Numbered residues aside, I refer to each design as a candidate.

# Side-chain swaps in a nanobody against YjhB

The target is YjhB, a NUDIX-family ADP-ribose pyrophosphatase from Bacillota.

Target sequence: MVMGMMKWEESYLGRLRNAMGNQKIINVSVRGIIQDGENRVLLVRRRDNGKWVMPAGSLEINESVLDGLKREIKEETGIEVEEAELIAIYSDPKYSYVSWGFEYQMLALVFHVTKWSGILKEQTDETLDARFFDLEQLSLLNLPELYMETIEDLKKFKRSGKVILK

Starting nanobody, numbered sequentially along its chain: QVQLVESGGGLVQPGGSLRLSCAASGFTVSDVQMTWVRQAPGKGPEWIADIYKNTIEYRDDSTKGRFTISRDNAKNTLYLQMTSLKPEDTALYYCTADLTLLTRSYVPQIYRGPGTQVTVSS

A model of the two together, with the target as the first chain:
Amino acid sequence: MVMGMMKWEESYLGRLRNAMGNQKIINVSVRGIIQDGENRVLLVRRRDNGKWVMPAGSLEINESVLDGLKREIKEETGIEVEEAELIAIYSDPKYSYVSWGFEYQMLALVFHVTKWSGILKEQTDETLDARFFDLEQLSLLNLPELYMETIEDLKKFKRSGKVILK
Amino acid sequence: QVQLVESGGGLVQPGGSLRLSCAASGFTVSDVQMTWVRQAPGKGPEWIADIYKNTIEYRDDSTKGRFTISRDNAKNTLYLQMTSLKPEDTALYYCTADLTLLTRSYVPQIYRGPGTQVTVSS
Repeated sequence: MVMGMMKWEESYLGRLRNAMGNQKIINVSVRGIIQDGENRVLLVRRRDNGKWVMPAGSLEINESVLDGLKREIKEETGIEVEEAELIAIYSDPKYSYVSWGFEYQMLALVFHVTKWSGILKEQTDETLDARFFDLEQLSLLNLPELYMETIEDLKKFKRSGKVILK
Repeated sequence: QVQLVESGGGLVQPGGSLRLSCAASGFTVSDVQMTWVRQAPGKGPEWIADIYKNTIEYRDDSTKGRFTISRDNAKNTLYLQMTSLKPEDTALYYCTADLTLLTRSYVPQIYRGPGTQVTVSS
């Protein structure tokens, strides 16, 4: 977990993990697909593990999913989200993952950010670097298959107009 | 069973050196991305360096040039050689293993050890 506006121990997910010990828990999170004019996808490089990821974070108590998305993207990139649309919800137990040795069941709300403003900050308290990547550049990163699935799901959503439930 | 055990930490004076070890079992260190991460009191975790196949990468900050990641495949062990240590380097140091590709997992499968404490004090 990356320290930013709130320390892990003070965050909802951190407090829940502390209370639950090693038990598998559900993490409710938001993820944002941000593209430039060449349809390159914005990734951020996390300070805590050095990995390239889509901007994402866990929902906090007393926060709507849209407000959570706006907060996470602002914290990680400096970008102001103006409009976003929900394209998918990933919740199947097959998306269960291990982070820092702990098991989580995913409940991820995936948004396509359709309008944004501000100046991309390449470095923040949580982020070492931020860049737009095309598909060839993405293939050189050791990304989980879910990230490529997410890009394909955006294409499917654009064709159908229907939110994808997985 | 995946297991990572760090060792080699301790108390050192500024300017000193330490070599941290991370003994791995349940997988082969050369097959996965291995990472050193540290967490100072009151701060979030910060990655230091990683090694995967033929590629080594270091964080581009004050630790670069002072810390060296390496692995010994015969011993299935990852190392972090630290030199010119500073009080700011005081932290719990752990290694992580990303088994995502090895297990053909759809989502991240990242494990860590309990860590080894490094304390640099004058």

All structures and outcomes here are computed predictions, unverified by measurement.

## 1. Binder Thr96

According to the prediction, glycine in place of Thr96 makes the binder better at holding the target. This CDR3 threonine rests against target Trp100, whereas glycine hardly reaches it. Losing the branched side chain may give the bulky indole ring more room to settle. The candidate becomes the current lead.

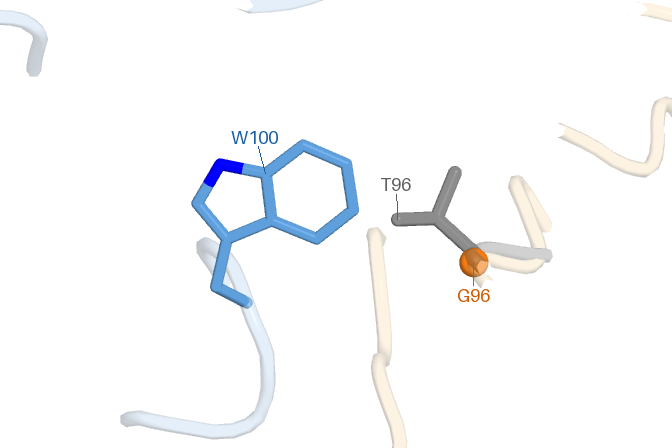
Glycine in place of Thr96 near target Trp100, with the old side chain gray, the new residue orange and the target blue. Here and below, any dashes link polar atoms that lie close in one sampled model; some don't hold up in repeat predictions, and the text doesn't count them.

## 2. Binder Tyr106

Our model estimates that arginine in place of Tyr106 greatly diminishes binding. The CDR3 tyrosine lies against target Glu149 and shares a backbone hydrogen bond with target Leu146. Arginine might seem a natural partner for that glutamate, but the candidate cannot be placed reliably, so its contacts offer no explanation. Tyr106 stays.

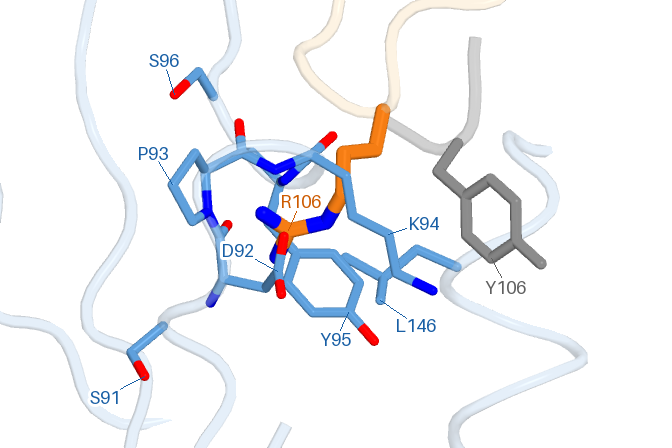
Arginine in place of Tyr106, laid onto the earlier design's pose beside target Lys94, Tyr95 and Leu146.

## 3. Binder Gln109

If the binder is given glutamate in place of Gln109, it will likely bind the target about as well as before. Either residue at this CDR3 position leans on target Val98, a contact that presumably depends on their similar shape. The current lead keeps glutamine.

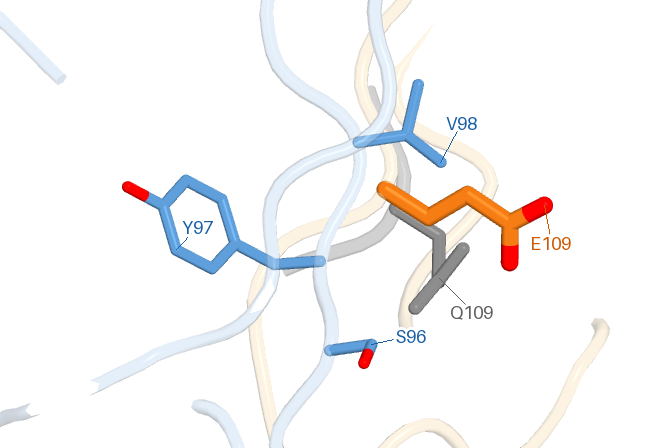
Glutamate in place of Gln109, with target Ser96, Tyr97 and Val98.

## 4. Binder Gly96 and Asp98

Engineered into the current lead, asparagine in place of Gly96 and threonine in place of Asp98 are predicted to loosen binding sharply. No trustworthy complex emerges. Neutral threonine cannot keep the salt bridge from CDR3 to target Lys51, and asparagine returns bulk beside target Trp100. Either could be responsible, and both swaps are dropped.

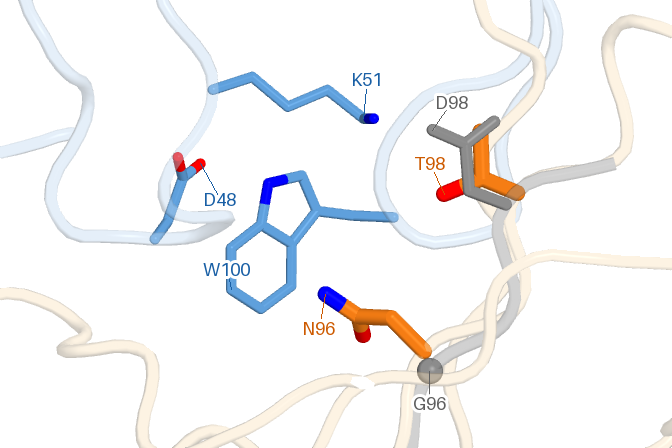
Asparagine in place of Gly96 and threonine in place of Asp98, with target Asp48, Lys51 and Trp100.

## 5. Binder Thr35 and Tyr106

According to the prediction, phenylalanine in place of Thr35 with arginine in place of Tyr106 makes the binder far worse at holding the target. Thr35, in CDR1, has no stable target contact, and the candidate's placement is uncertain. The arginine is already costly alone, so phenylalanine offers no evident rescue, though its own effect is unknown. Neither is kept.

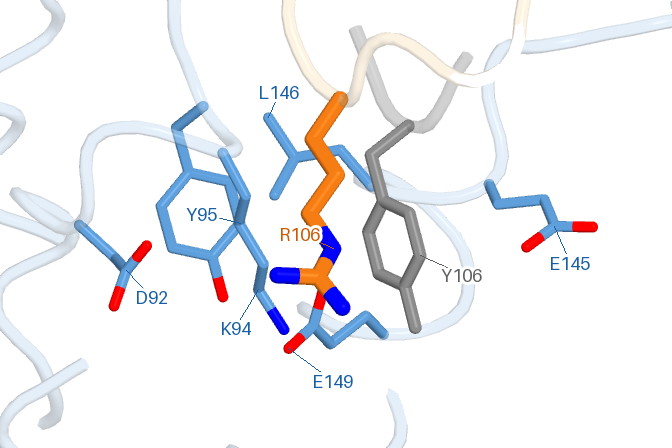
Arginine in place of Tyr106, overlaid on the earlier design's pose near target Lys94, Tyr95, Glu145 and Glu149.

## 6. Binder Arg59

Our model estimates that threonine in place of Arg59 leaves binding essentially unchanged. The long CDR2 arginine lies against target Leu128, while the shorter threonine only grazes it. That contact appears to contribute little, and the current lead retains Arg59.

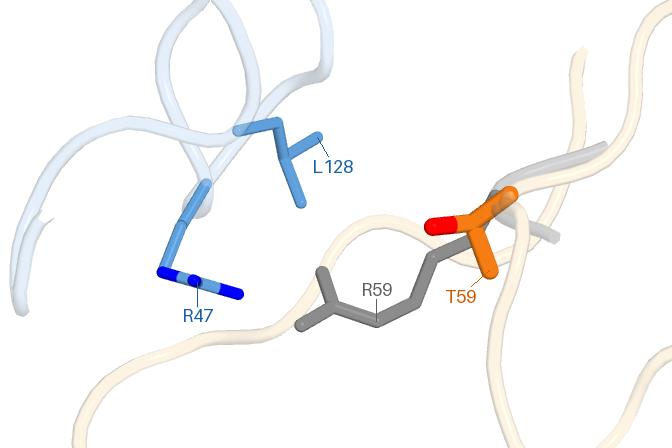
Threonine in place of Arg59, with target Arg47 and Leu128.

## 7. Binder Val107

Given phenylalanine in place of Val107, the binder is expected to bind the target worse. This CDR3 valine nestles among target Tyr95, Tyr97 and Leu146. A rigid aromatic ring may be too large for that hydrophobic patch, although there is no dependable structure to confirm it. Valine stays.

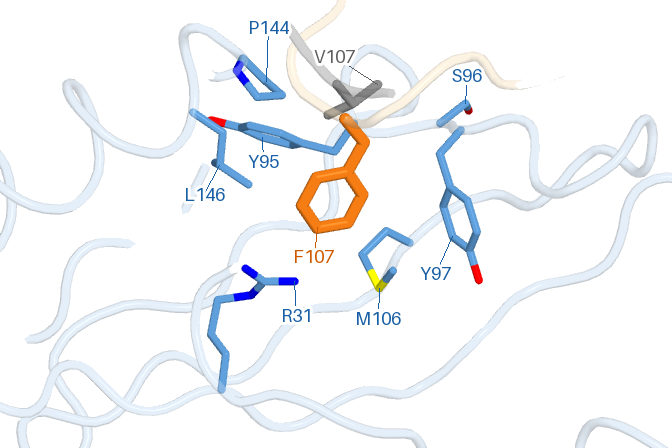
Phenylalanine in place of Val107, with target Tyr95, Tyr97, Met106 and Leu146.

## 8. Binder Gln109 and Ile110

Built into the current lead, glutamate in place of Gln109 and aspartate in place of Ile110 tighten predicted binding. Binder residue 109 still touches target Val98. Asp110 keeps the CDR3 backbone hydrogen bonds to target Val98, Trp100 and Gly101 but gives up isoleucine's side-chain contact with Trp100, which now meets the binder's framework Pro45.

Since the glutamate alone makes little difference in candidate 3, aspartate is the likelier source of the gain, perhaps by letting the tryptophan settle toward the framework. Both swaps are carried forward.

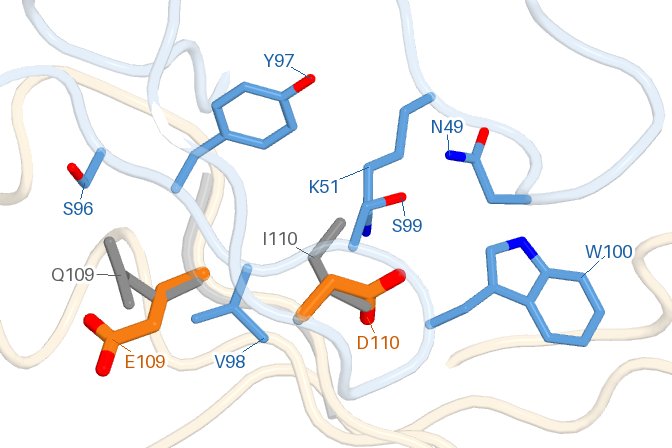
Glutamate in place of Gln109 and aspartate in place of Ile110, with target Lys51, Val98 and Trp100.

## 9. Binder Tyr106

According to the prediction, leucine in place of Tyr106 makes the binder better at holding the target. Leucine preserves the contacts with target Tyr95 and Glu145 and the backbone hydrogen bond to target Leu146, and it also meets target Lys94. A compact aliphatic group may fit more snugly against the hydrocarbon parts of these residues. Leu106 joins the current lead.

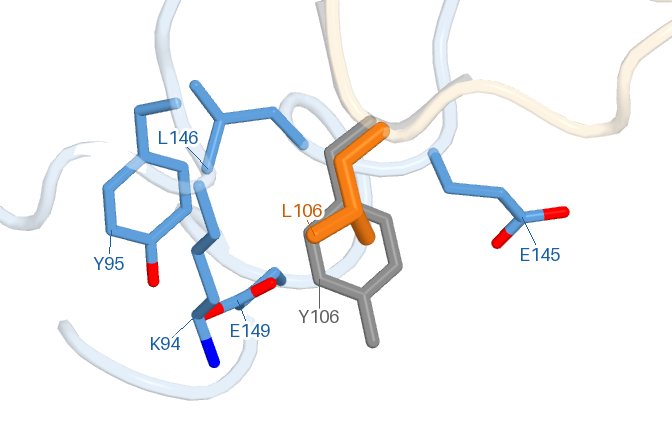
Leucine in place of Tyr106, with target Lys94, Tyr95, Glu145 and Leu146.

## 10. Binder Tyr52

Our model estimates that phenylalanine in place of Tyr52 does not appreciably change binding. The CDR2 tyrosine has no persistent partner, and phenylalanine merely brushes target Asn142. The hydroxyl seems to matter little at this fringe of the interface. The swap is not adopted.

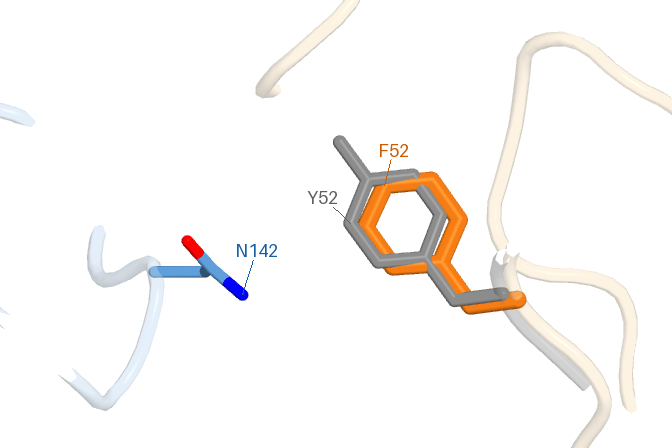
Phenylalanine in place of Tyr52, with target Asn142.

## 11. Binder Ser105 and Leu106

If the binder receives glycine in place of Ser105 and arginine in place of Leu106, it is expected to bind much as before. Serine only skims target Pro144 and Glu145, whereas both new CDR3 residues form backbone hydrogen bonds with Glu145. Arginine gains a salt bridge to target Glu149 but brings its positive charge close to target Lys94. Elsewhere, binder Tyr111 meets target Gly101, and binder Val37 leaves target Trp100.

These gains and losses may cancel. Glycine's flexibility could explain why arginine is tolerated here, unlike in candidate 2, but binder positions 109 and 110 also differ. Neither swap is kept.

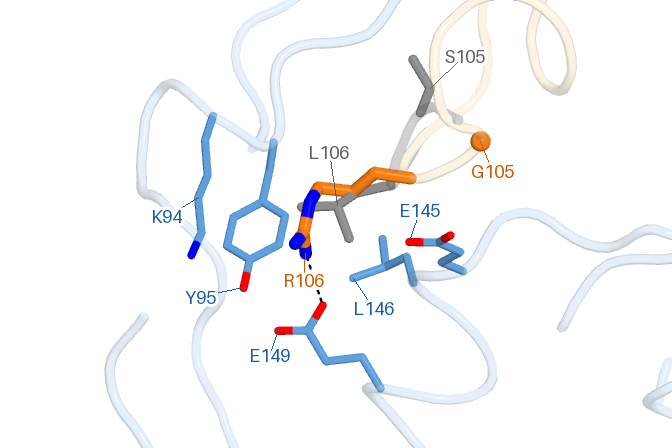
Glycine in place of Ser105 and arginine in place of Leu106, with target Lys94, Glu145 and Glu149.

## 12. Binder Val107

Engineered into the current lead, leucine in place of Val107 preserves modelled binding. Valine here touches target Tyr95 and Tyr97, and leucine extends to target Ser96, Met106 and Leu146 as well. Binder Tyr111 picks up target Gly101, while binder Val37 loses target Trp100. The wider footprint brings no apparent benefit, so valine remains.

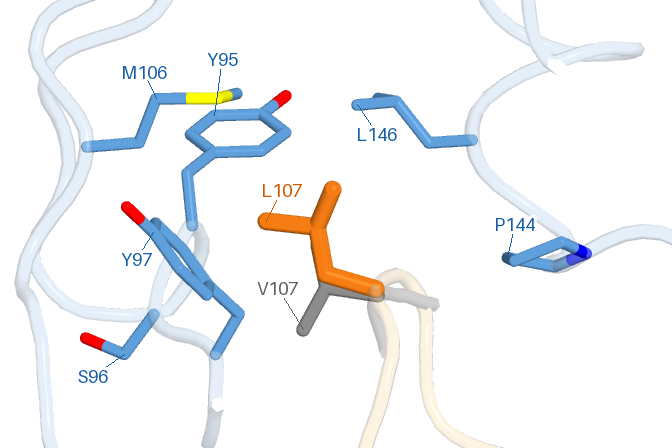
Leucine in place of Val107, with target Tyr95, Ser96, Tyr97, Met106 and Leu146.

## 13. Binder Val107

According to the prediction, isoleucine in place of Val107 makes the binder much worse at holding the target. It keeps valine's tyrosine contacts and adds target Ser96 and Leu146, while binder Val37 parts from target Trp100. Leucine does much the same without penalty, so the contacts do not explain the drop. Side-chain shape may matter, and the swap is discarded.

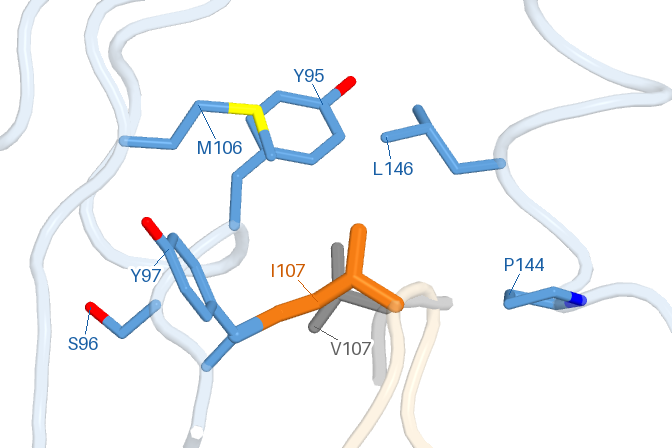
Isoleucine in place of Val107, with target Tyr95, Ser96, Tyr97 and Leu146.

## 14. Binder Glu109

Our model estimates that glutamine in place of Glu109 boosts binding. Glutamate now scarcely reaches target Val98, whereas glutamine hydrogen-bonds to the backbone of target Ser96. Binder Thr100 loses its contact with target Pro144.

An amide can donate a hydrogen bond that a carboxylate cannot, and it avoids a negative charge next to binder Asp110. That neighbor is isoleucine in candidate 3, which may be why the choice matters little there. The current lead returns to Gln109.

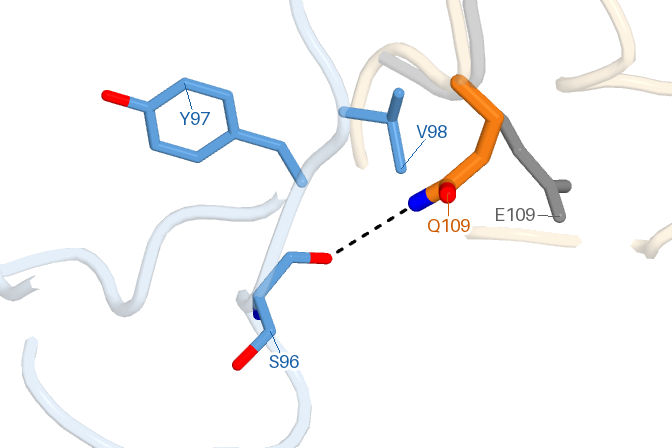
Glutamine in place of Glu109, with target Ser96, Tyr97 and Val98.

## 15. Binder Asp98

If the binder is given tyrosine in place of Asp98, it is predicted to bind the target worse. The ring rests against target Lys51 but cannot replace aspartate's salt bridge. This suggests that the lysine is better met by an opposite charge than by bulk. Asp98 stays.

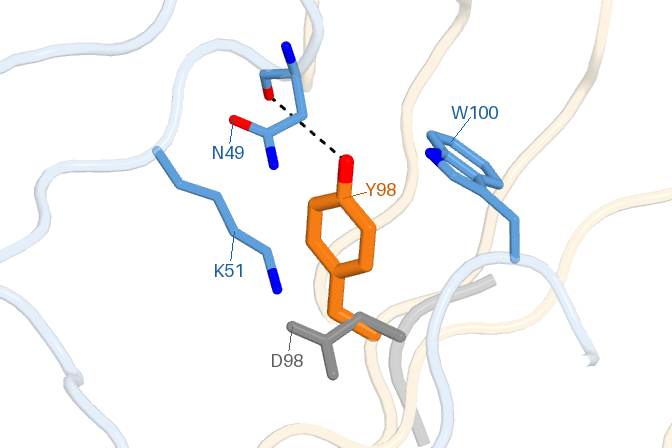
Tyrosine in place of Asp98, with target Asn49, Lys51 and Trp100.

## 16. Binder Asp98 and Gln109

Introduced into the current lead, glutamate in place of Asp98 and tryptophan in place of Gln109 greatly loosen computed binding. The candidate has no reliable bound arrangement. The longer acid might misalign the salt bridge to target Lys51, or the indole might disrupt the hydrogen bond to target Ser96, but the effects cannot be separated. Both swaps are set aside.

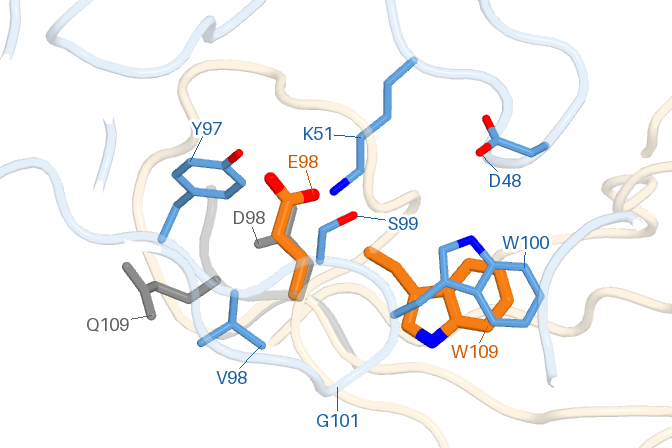
Glutamate in place of Asp98 and tryptophan in place of Gln109, laid onto the earlier design's pose near target Lys51, Val98 and Trp100.

## 17. Binder Leu106

According to the prediction, tyrosine in place of Leu106 makes the binder worse at holding the target. Both residues touch target Lys94, Tyr95 and Glu145 and make the same backbone hydrogen bonds, so the contacts do not reveal why. The result nevertheless agrees with candidate 9, and leucine is retained.

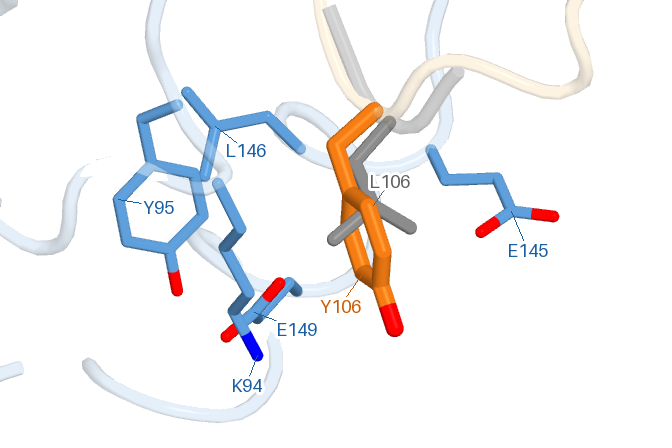
Tyrosine in place of Leu106, with target Lys94, Tyr95, Glu145 and Leu146.

## 18. Binder Asp110

Our model estimates that phenylalanine in place of Asp110 diminishes binding. In the current lead, this aspartate forms a salt bridge with target Lys51. Phenylalanine keeps the backbone hydrogen bonds and leans on target Trp100, while binder Gln33 gains a hydrogen bond to the lysine. These apparently fail to repay the lost charge pairing, and Asp110 stays.

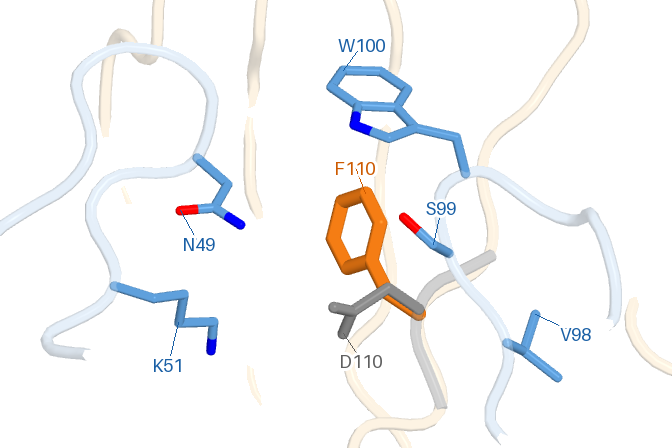
Phenylalanine in place of Asp110, with target Lys51, Val98 and Trp100.

## The resulting design

Candidate 14 is the best overall and is predicted to bind far better than the starting nanobody. It carries glycine in place of Thr96, leucine in place of Tyr106 and aspartate in place of Ile110.

Final sequence: QVQLVESGGGLVQPGGSLRLSCAASGFTVSDVQMTWVRQAPGKGPEWIADIYKNTIEYRDDSTKGRFTISRDNAKNTLYLQMTSLKPEDTALYYCGADLTLLTRSLVPQDYRGPGTQVTVSS

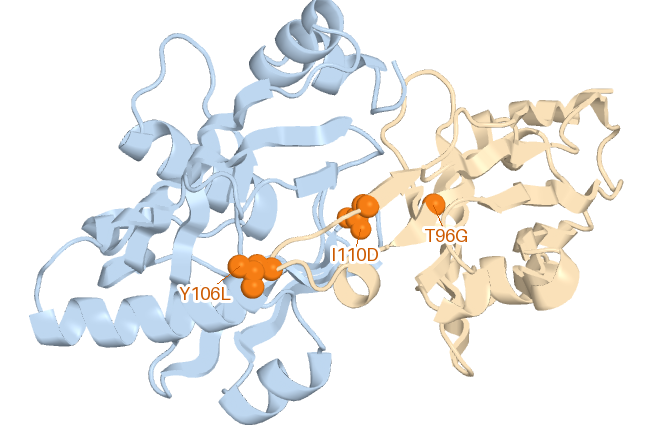
The whole final complex, with the target pale blue, the binder pale orange and the side chains that differ from the start as orange spheres.

## What YjhB wants from a binder

The predictions favor a CDR3 anchored by backbone hydrogen bonds, from binder position 106 to target Glu145 and Leu146, and from binder Pro108 and Asp110 to the target's stretch between Val98 and Gly101. Outside CDR3, binder Trp47 lies against target Arg45, Asn49, Gly50 and Leu128, and binder Glu57 pairs with that arginine. The binder's framework Val37, Pro45, Tyr94 and Arg112 surround target Trp100. No swap tests these supporting residues.

Among the binder's side chains, the predictions favor aspartates at 98 and 110 to meet target Lys51, and glycine at 96 beside target Trp100. They prefer leucine at 106, valine or leucine at 107 against target Tyr95 and Tyr97, and a neutral glutamine at 109 in the final loop.

They disfavor aromatic replacements for either aspartate, phenylalanine or isoleucine at 107, and arginine as a lone swap for Tyr106. On this modelled surface, matching shape and charge appears to count for more than adding contacts.